Designing a minibinder against FlgN

The target is the flagellar protein FlgN from Geobacteraceae.

Target sequence: METKLLEETLVQQLQLFEELHALLEQETDELARMNLDAMEDVNRQKKDLAERVEAHNGSLRRMIAMIASEQGLASGVTLGSIAAAMGHKGDLVRLRHKLTVAAQRVQDTAAVNSTISERFARTASMTLGHLSRQINRSSVYGASGGYQQRSSVAVMINREA

Starting binder sequence: MDLEEIFKKQEKSFRNAIRIVIDLDDDDDDDPLSKSFQAQLLFQKLAKIFKKSKFFKKFFGFS

Computed backbone of the complex, before any changes:
């Protein structure tokens, strides 16, 4: 049976997951350092990788659909279903296991980065809120005071929308 | 293409790759990549504000 082309495509998928995991680990380091320029570079590299992944997703999906048709399976079946229909021949069991581990590593590192990013964003948002309220209070004191402070803020927010 | 749209495309491409390999649930709220995208978008929006001000950049410890 024609497992070799599928196996080669899965090896490429594994390499893409390994590249993504490396970028996410680099992102963890740059988040910890709060290095905005390095973070922009990591984001650019993630964008380039995402374009390669998107193209590969298309190729893999088309291959799975072709094999599913040859095996008499419904369209939209999973990789696991295809591997089972092919009798787990060749290296498919080992490759699917490696892919699962690599995908889990990607998810784990993404979760770490999400936690770090969320904490920084929440702290910055709270501090900006305090500074914004202090600026608005000082502005109203100098201009008119009282009721107009609340009206002016609401008007500015609506106009900015 | 703005930053939000770029991050959405990135997250979708990576999530789709994982779904092809692993039969994941469709619950996107618990997906680490989806949560990471939302946090990173907020972080980048705030970082752009602080990047233009040396005072805020130093105050928040950004490099």
């Amino acid at each position: 049976m024609e497992t070799k082309l599928l196996e080669e495509t899965l090896v490429q998928q594994l390499q893409l997951f390994e590249e993504l995991h490396a970028l996410l680990e680099q992102e963890t380091d740059e988040l910890a350092r709060m290095n905005l320029d390095a973070m922009e570079d990591v984001n650019r590299q993630k964008k380039d990788l995402a374009e390669r992944v998107e193209a590969h997703n298309g190729s893999l999906r088309r291959m799975i659909a072709m094999i599913a048709s040859e095996q008499g399976l419904a369209s939209g079946v999973t990789l696991g279903s295809i591997a089972a229909a092919m009798g787990h021949k060749g290296d498919l069991v080992r490759l699917r296991h490696k892919l699962t581990v690599a995908a889990q590593r990607v998810q784990d590192t993404a979760a770490v980065n999400s936690t770090i990013s969320e904490r920084f964003a929440r702290t910055a948002s709270m501090t900006l809120g305090h500074l914004s309220r202090q600026i608005n209070r000082s502005s109203v004191y100098g201009a008119s005071g009282g009721y107009q402070q609340r009206s002016s803020v609401a008007v500015m927010i609506n106009r900015e929308a | 293409m703005d930053l939000e749209e770029i991050f959405k495309k990135q997250e979708k491409s990576f999530r789709n790759a994982i779904r092809i390999v692993i039969d994941l649930d469709d619950d996107d709220d618990d997906d680490p990549l989806s949560k990471s995208f939302q946090a990173q978008l907020l972080f980048q929006k705030l970082a752009k504000i602080f990047k233009k001000s040396k005072f805020f950049k130093k105050f928040f410890g950004f490099s």

All structures and binding outcomes here are computed predictions, not measurements.

1. Problem: Is the starting design's binding impaired by Phe14Glu, Ile20Gln, Asp23Thr and Phe43Val? Solution: Yes, severely, the prediction says. Originally, Phe14 and Ile20 in binder helix 1 meet target Leu20 and Leu60 respectively, loop residue Asp23 meets target Thr78, and Phe43 in helix 2 nestles among target Leu31, Leu36 and Phe120. The variant cannot be placed reliably, plausibly because polar or smaller side chains suit the greasy patches poorly. The starting design remains the current lead.

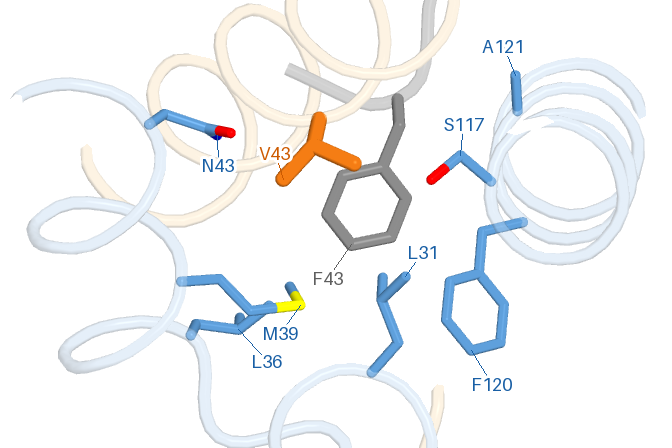
Phe43Val near target Leu31, Leu36 and Phe120, with the old side chain gray, the new one orange and target residues blue. Dashes in these pictures mark polar contacts in a single prediction; the text goes by what most predictions agree on, which may be fewer bonds.

2. Problem: Would Ser13Ile and Ile22Leu make the design bind any differently from the current lead? Solution: Yes, more strongly, as modelled. In helix 1, Ile13 trades serine's hydrogen bond to target Glu54 for nonpolar contact with target Ala50, Val53 and Glu54, keeping the backbone bond to target Asn57. Leu22 meets target Thr100 and Ala103 as isoleucine did, while binder Asp23 gains hydrogen bonds to the target backbone. Extra burial may help, though neither replacement is tested alone. Both are carried forward.

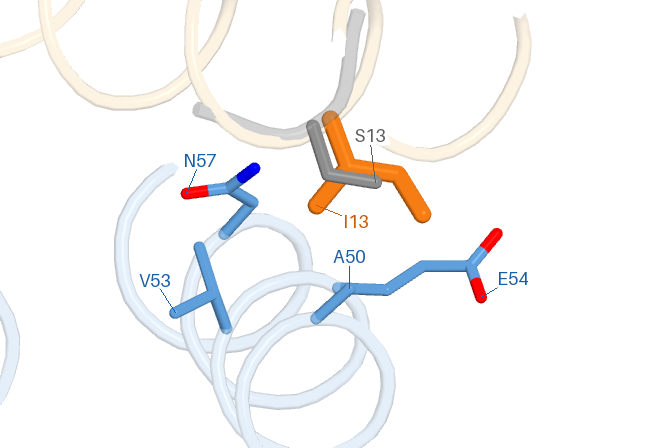
Ser13Ile beside target Ala50, Val53, Glu54 and Asn57.

3. Problem: Classify the effect of Leu33Ile, Gln40Asn, Leu42Ser and Phe62Lys on affinity: enhancing, neutral or detrimental? Solution: Predicted to be neutral. In binder helix 2, position 33 loses only glancing contacts, Asn40 gains a hydrogen bond to target Glu27, and Ser42 largely gives up target Ala121 and Ile157. In the tail, Lys62 abandons target Met34, Leu36 and Phe120. These losses may be minor or offset. Nothing is kept.

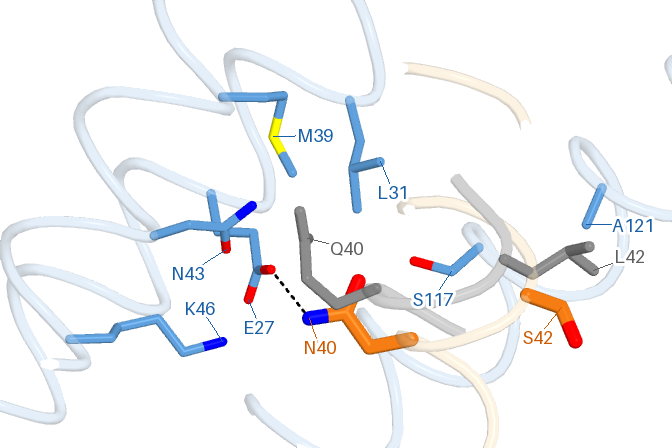
Gln40Asn and Leu42Ser with target Glu27, Ser117 and Ala121.

4. Problem: Is binding impaired by Val21Lys, Ala39Leu, Gln40Phe and Leu46Ile? Solution: Yes, predicted binding falls sharply, with no dependable complex. In the current lead, Val21 sits among target Gln13, Phe17 and Leu99, where a charge is probably costly to bury. Along helix 2, Ala39 meets target Ser114, Gln40 grazes target Glu27, and Leu46 meets target Phe120, so added bulk or branching could also interfere. All four are dropped.

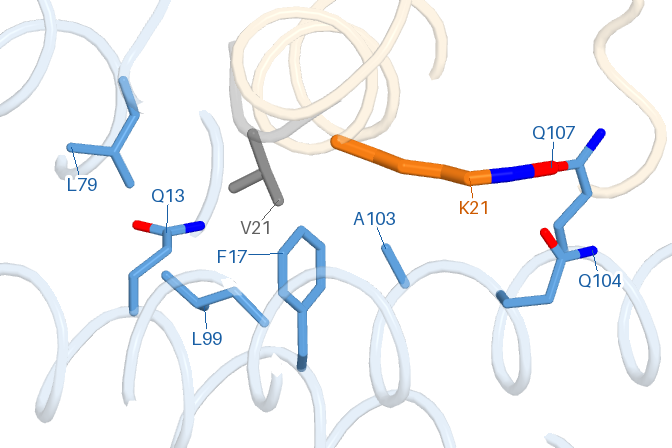
Val21Lys near target Gln13, Phe17 and Leu99.

5. Problem: Would Phe37Asp, Gln40Glu, Lys45Gly and Phe60Leu change binding? Solution: Yes, it is predicted to be far weaker. No trustworthy arrangement emerges, leaving only the old contacts as clues. Binder Phe37 has no regular partner, Lys45 meets target Ile157, and Phe60 in helix 3 covers target Phe120 and Thr127. Glu40 might repel target Glu27, and glycine might loosen helix 2. The current lead stands.

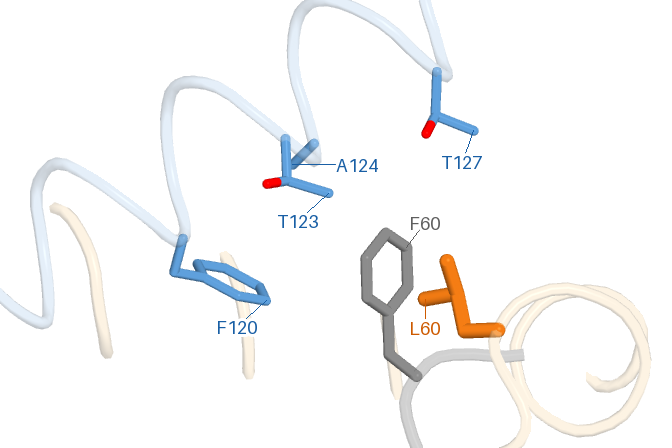
Phe60Leu, laid onto the earlier design's pose, with target Phe120, Thr123, Ala124 and Thr127.

6. Problem: Are Met1Leu and Gln10Ala together enhancing, neutral or detrimental? Solution: Neutral for computed affinity. The binder's first residue, previously free, now brushes target Arg44. In helix 1, Ala10 loses glutamine's contact with target Lys47 and scarcely reaches target Ala50, but binder Ile6 picks up that lysine. The glutamine side chain therefore seems dispensable. Neither replacement is kept.

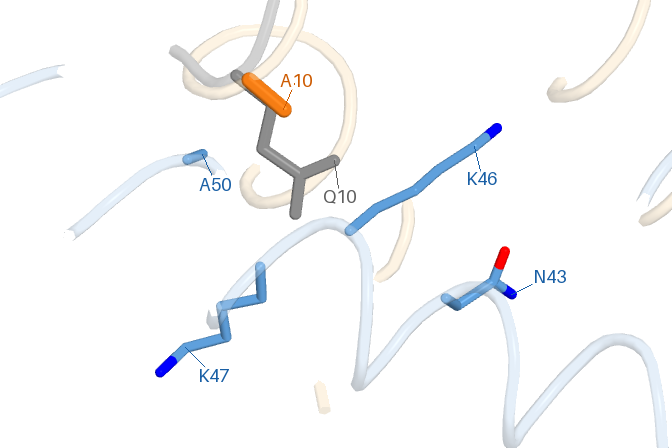
Gln10Ala beside target Lys47 and Ala50.

7. Problem: Is binding impaired by Ile6Glu, Leu33Ile, Gln44Phe and Phe50Leu? Solution: Not at all; predicted binding is greatly enhanced. Position 6 in helix 1, previously unengaged, forms a salt bridge with target Lys47. In helix 2, Phe44 lies across target Leu36, Met39, Glu40 and Asn43, a surface glutamine only skimmed. Leu50 keeps target Phe120 and exchanges target Ala124 for Leu128, while position 33 stays marginal. The charge pair and aromatic burial are likely contributors, though neither is isolated. All four join the current lead.

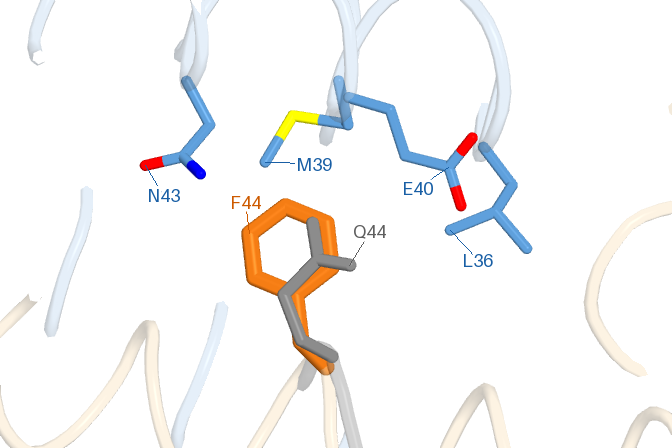
Gln44Phe with target Leu36, Met39, Glu40 and Asn43.

8. Problem: Would Gln10Pro and Ile20Val make the design bind any differently? Solution: Yes, far more weakly, by prediction. Binder position 10 shifts from target Lys47 to Ala50. Ile20 rests against target Asn57, Leu60 and Arg61, whereas the shorter valine hardly reaches even the leucine. Proline lacks the backbone hydrogen a helix needs, so distortion of helix 1 may compound the lost contact. Both are discarded.

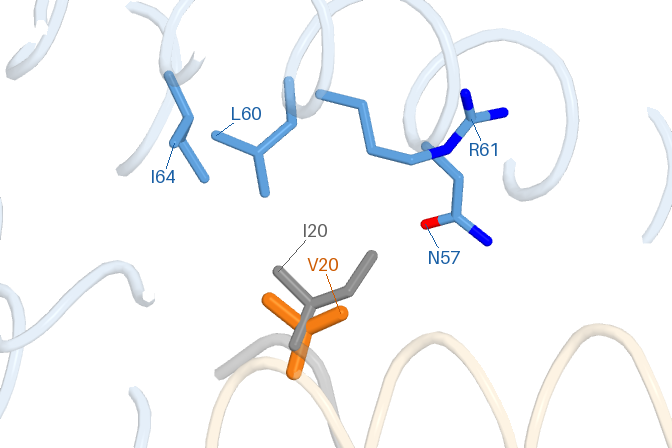
Ile20Val near target Asn57, Leu60 and Arg61.

9. Problem: Classify Phe14Tyr with Ile18Ser: enhancing, neutral or detrimental? Solution: Neutral, as modelled. In helix 1, Tyr14 keeps the ring's contacts with target Leu20, Leu49, Ala50 and Val53 and adds hydrogen bonds to the target backbone at Lys46 and Ala50. Ser18 exchanges contact with target Phe17, Ala103 and Val106 for a hydrogen bond to target Gln107. Polar gains may balance lost burial. The current lead is unchanged.

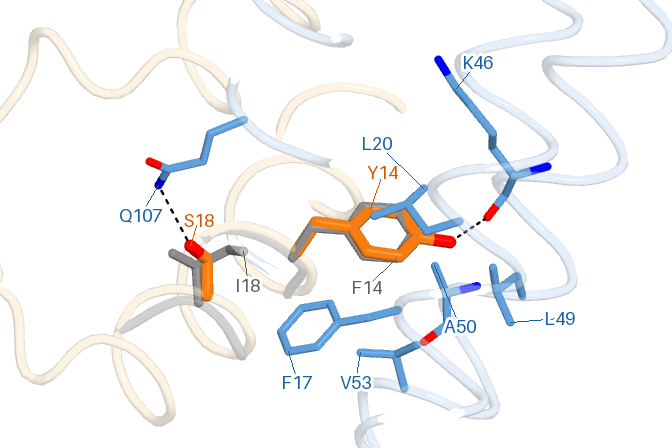
Phe14Tyr and Ile18Ser with target Phe17, Leu20, Ala50 and Gln107.

10. Problem: Is binding impaired by Lys35Tyr and Ser63Asp? Solution: Yes, the predicted loss is large. In helix 2, Lys35 only grazes target Ser114, while tyrosine reaches target Val106 and Ala110. Terminal Asp63 loses serine's hydrogen bond to the backbone of target Leu36, and binder Val21, Leu22 and Pro32 also shed contacts. Accommodating the tyrosine may shift the binder, but the two effects cannot be separated. Neither is kept.

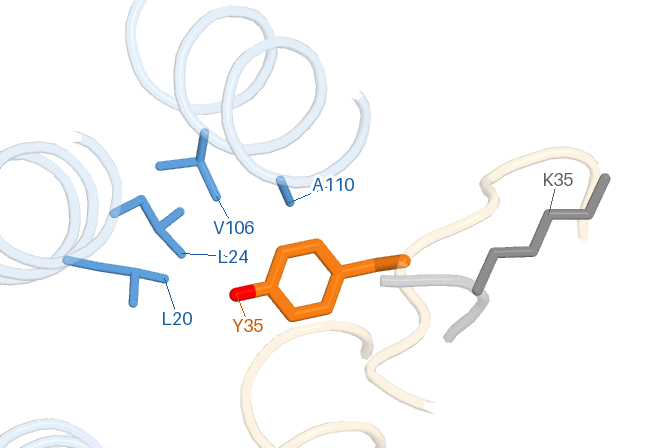
Lys35Tyr near target Val106 and Ala110, with the old binder laid onto the new pose.

11. Problem: Would Val21Ala, Ile33Asp, Ser36Glu and Gln40Asn alter binding? Solution: Yes, computed binding is much weaker. Binder Ala21 keeps target Phe17 but loses target Gln13 and Leu99. In helix 2, Asp33 loses a faint contact, position 36 moves from target Ala110 to Ser114, and position 40 switches its hydrogen bond from target Glu27 to Ser117. An underfilled pocket and acids near a nonpolar surface are plausible causes. The current lead stays.

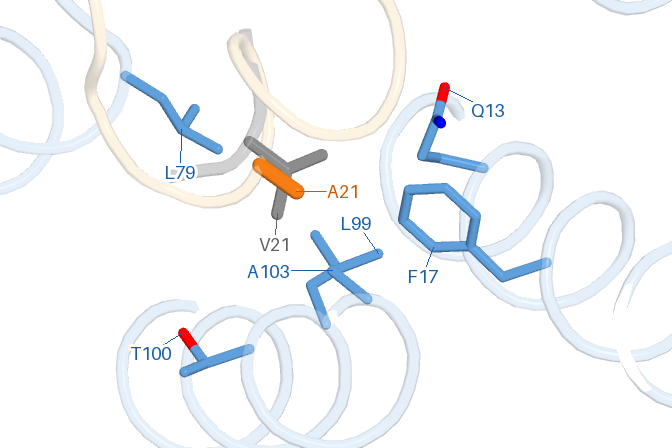
Val21Ala with target Gln13, Phe17 and Leu99.

12. Problem: Is the combination of Asp2Glu, Asp23Met, Gln40Met and Ile49Val enhancing, neutral or detrimental? Solution: Neutral for predicted affinity. Binder position 2 loses a fleeting touch on target Ala161. Met23 keeps target Thr78 but forfeits bonds to target Leu79, Gly80 and Arg96. Met40 replaces a hydrogen bond with nonpolar contact along target Glu27, Leu31 and Met39, which may compensate. Val49 keeps its partners except target Ile157. None is adopted.

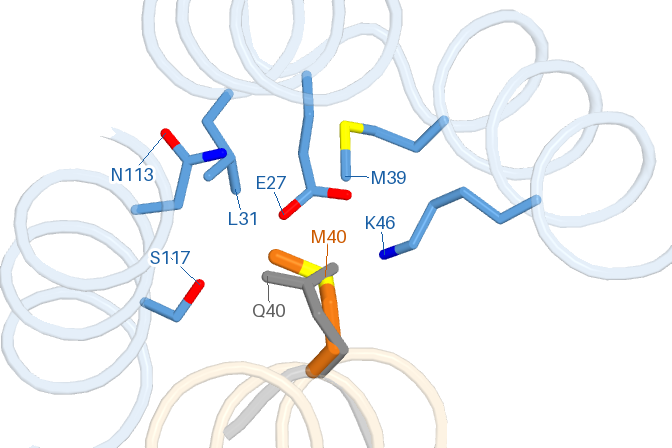
Gln40Met beside target Glu27, Leu31 and Met39.

13. Problem: Is binding impaired by Gln10Ser and Phe14Tyr? Solution: No, it is predicted to be preserved. Binder Ser10 only skims target Lys47, which glutamine contacts firmly. Tyr14 again occupies phenylalanine's site and bonds to the target backbone at Lys46 and Ala50. Together with step 9, this suggests that the ring matters more than the hydroxyl. The current lead is retained.

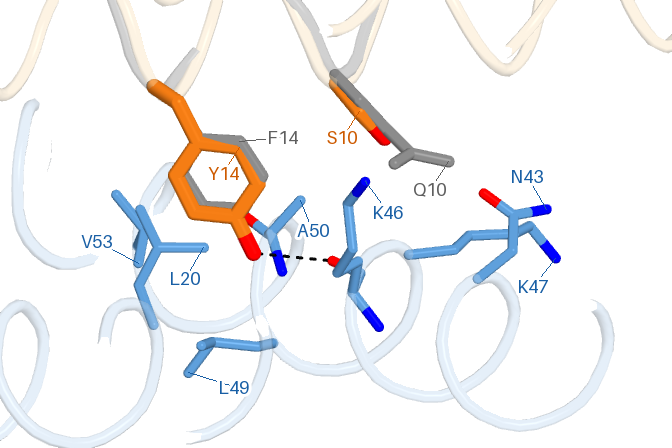
Phe14Tyr and Gln10Ser with target Leu20, Lys46, Lys47 and Ala50.

14. Problem: Would Asp23Thr, Ala39Gln, Leu46Ala and Ser63Met make the design bind differently? Solution: Yes, far more weakly in the prediction. Binder Leu46 fills a helix 2 site lined by target Phe120, Ala121, Ala124 and Ile157, which alanine leaves mostly empty. Thr23 loses aspartate's hydrogen bonds and salt bridge, Met63 releases target Leu36, and position 39 moves from target Ser114 to Ser117 and Glu118. Since step 12 tolerates the same losses at position 23, the cavity is a likelier cause than those. Nothing carries forward.

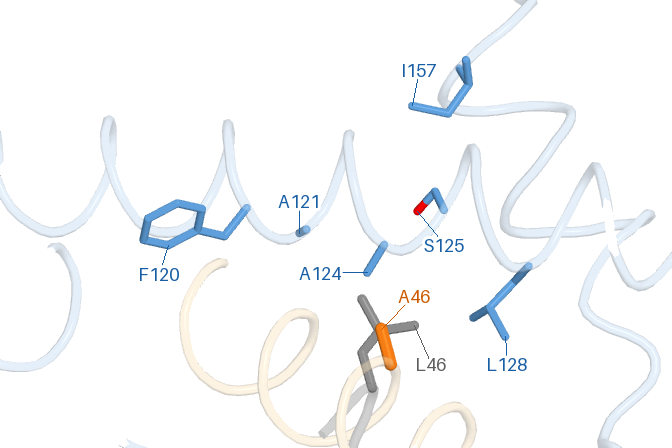
Leu46Ala near target Phe120, Ala121, Ala124 and Ile157.

15. Problem: Classify Ala17His, Ile20Leu, Gln40Arg and Lys45Tyr together: enhancing, neutral or detrimental? Solution: Strongly detrimental to modelled affinity. Binder Ala17 touches only target Phe17, while histidine also reaches target Gln13, Leu16, Val53 and Asn57, perhaps wedging helix 1 out of position. Leu20 loses target Arg61, and Tyr45 loses target Ile157 and Glu160. Arg40 pairs with target Glu27 but approaches the positive charge of target Lys46. New contacts need not mean a better fit, and all four are dropped.

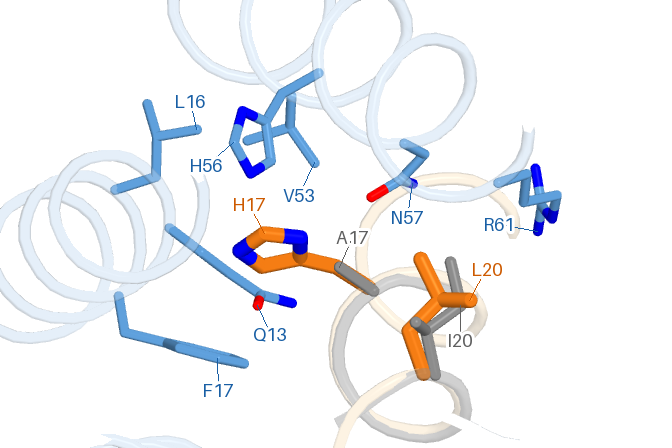
Ala17His and Ile20Leu with target Gln13, Phe17, Asn57 and Arg61.

16. Problem: Is binding impaired by Phe7Tyr, Pro32Tyr, Ala47Gly and Phe55His? Solution: Yes, heavily, as computed. Binder Tyr7 stays against target Asn43 and adds a hydrogen bond. However, Tyr32 loses proline's contact with target Gln107, Gly47 loosens from target Leu36, and His55 in helix 3 leaves target Thr127 and Leu131. Lost nonpolar contact, perhaps with a floppier helix 2, probably outweighs the new bond. The current lead holds.

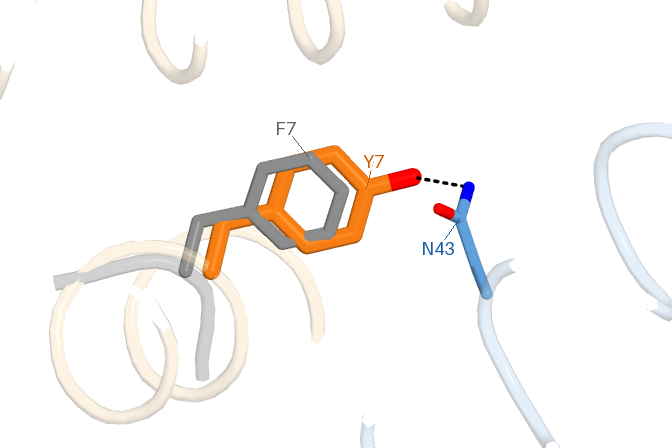
Phe7Tyr beside target Asn43.

17. Problem: Would Phe43Leu and Leu46Ala make the design bind any differently? Solution: Yes, more weakly, the prediction indicates. In binder helix 2, Leu43 keeps target Phe120 and gains target Ala121, but loses the ring's reach to target Leu31, Leu36 and Met39. Ala46 again only brushes target Ala124 and Leu128. Shrinking both side chains probably underfills this hydrophobic surface. Neither is kept.

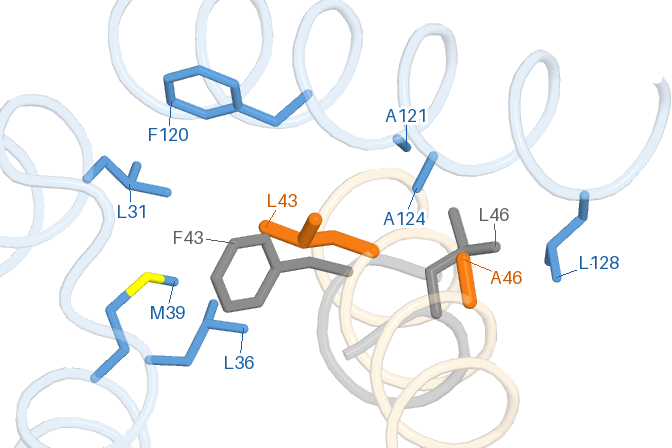
Phe43Leu and Leu46Ala with target Leu31, Leu36, Phe120 and Ala124.

The best design comes from step 7 and is predicted to bind far better than the start, with a confidently modelled interface. It carries Ile6Glu, Ser13Ile, Ile22Leu, Leu33Ile, Gln44Phe and Phe50Leu.

Final binder sequence: MDLEEEFKKQEKIFRNAIRIVLDLDDDDDDDPISKSFQAQLLFFKLAKILKKSKFFKKFFGFS

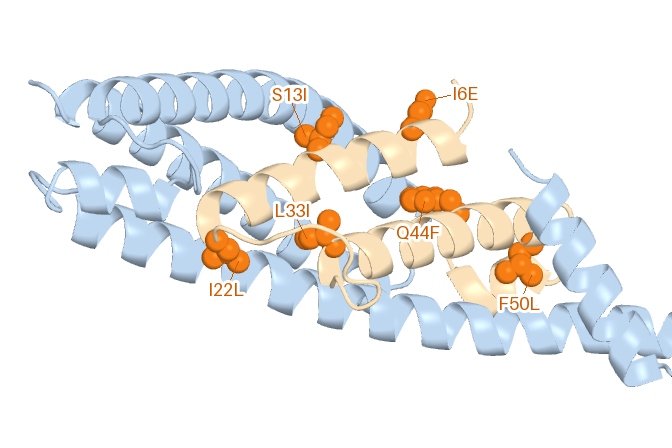
The final complex, with the target pale blue, the binder pale orange and side chains that differ from the start as orange spheres.

The predictions favor broad hydrophobic faces on binder helices 1 and 2, though grouped replacements make each position's role an inference. On helix 1, they favor isoleucine at 13 and an aromatic ring at 14 near target Val53, a small residue at 17 and valine at 21 against target Phe17, isoleucine at 20 against target Leu60, and leucine at 22. On helix 2, they favor phenylalanines at 43 and 44 over target Leu36 and Met39, and leucines at 46 and 50 beside target Phe120. Binder Phe55 extends this surface into helix 3.

At the edges, the favored design matches charges, pairing binder Glu6 with target Lys47, and binder Lys48 and Lys52 with target Glu160. Binder positions 10, 18, 23 and 40 accept some variation. The predictions disfavor sets of replacements that shrink or charge the central hydrophobic side chains, add bulk at 17, 35 or 39, or put proline or glycine inside a helix.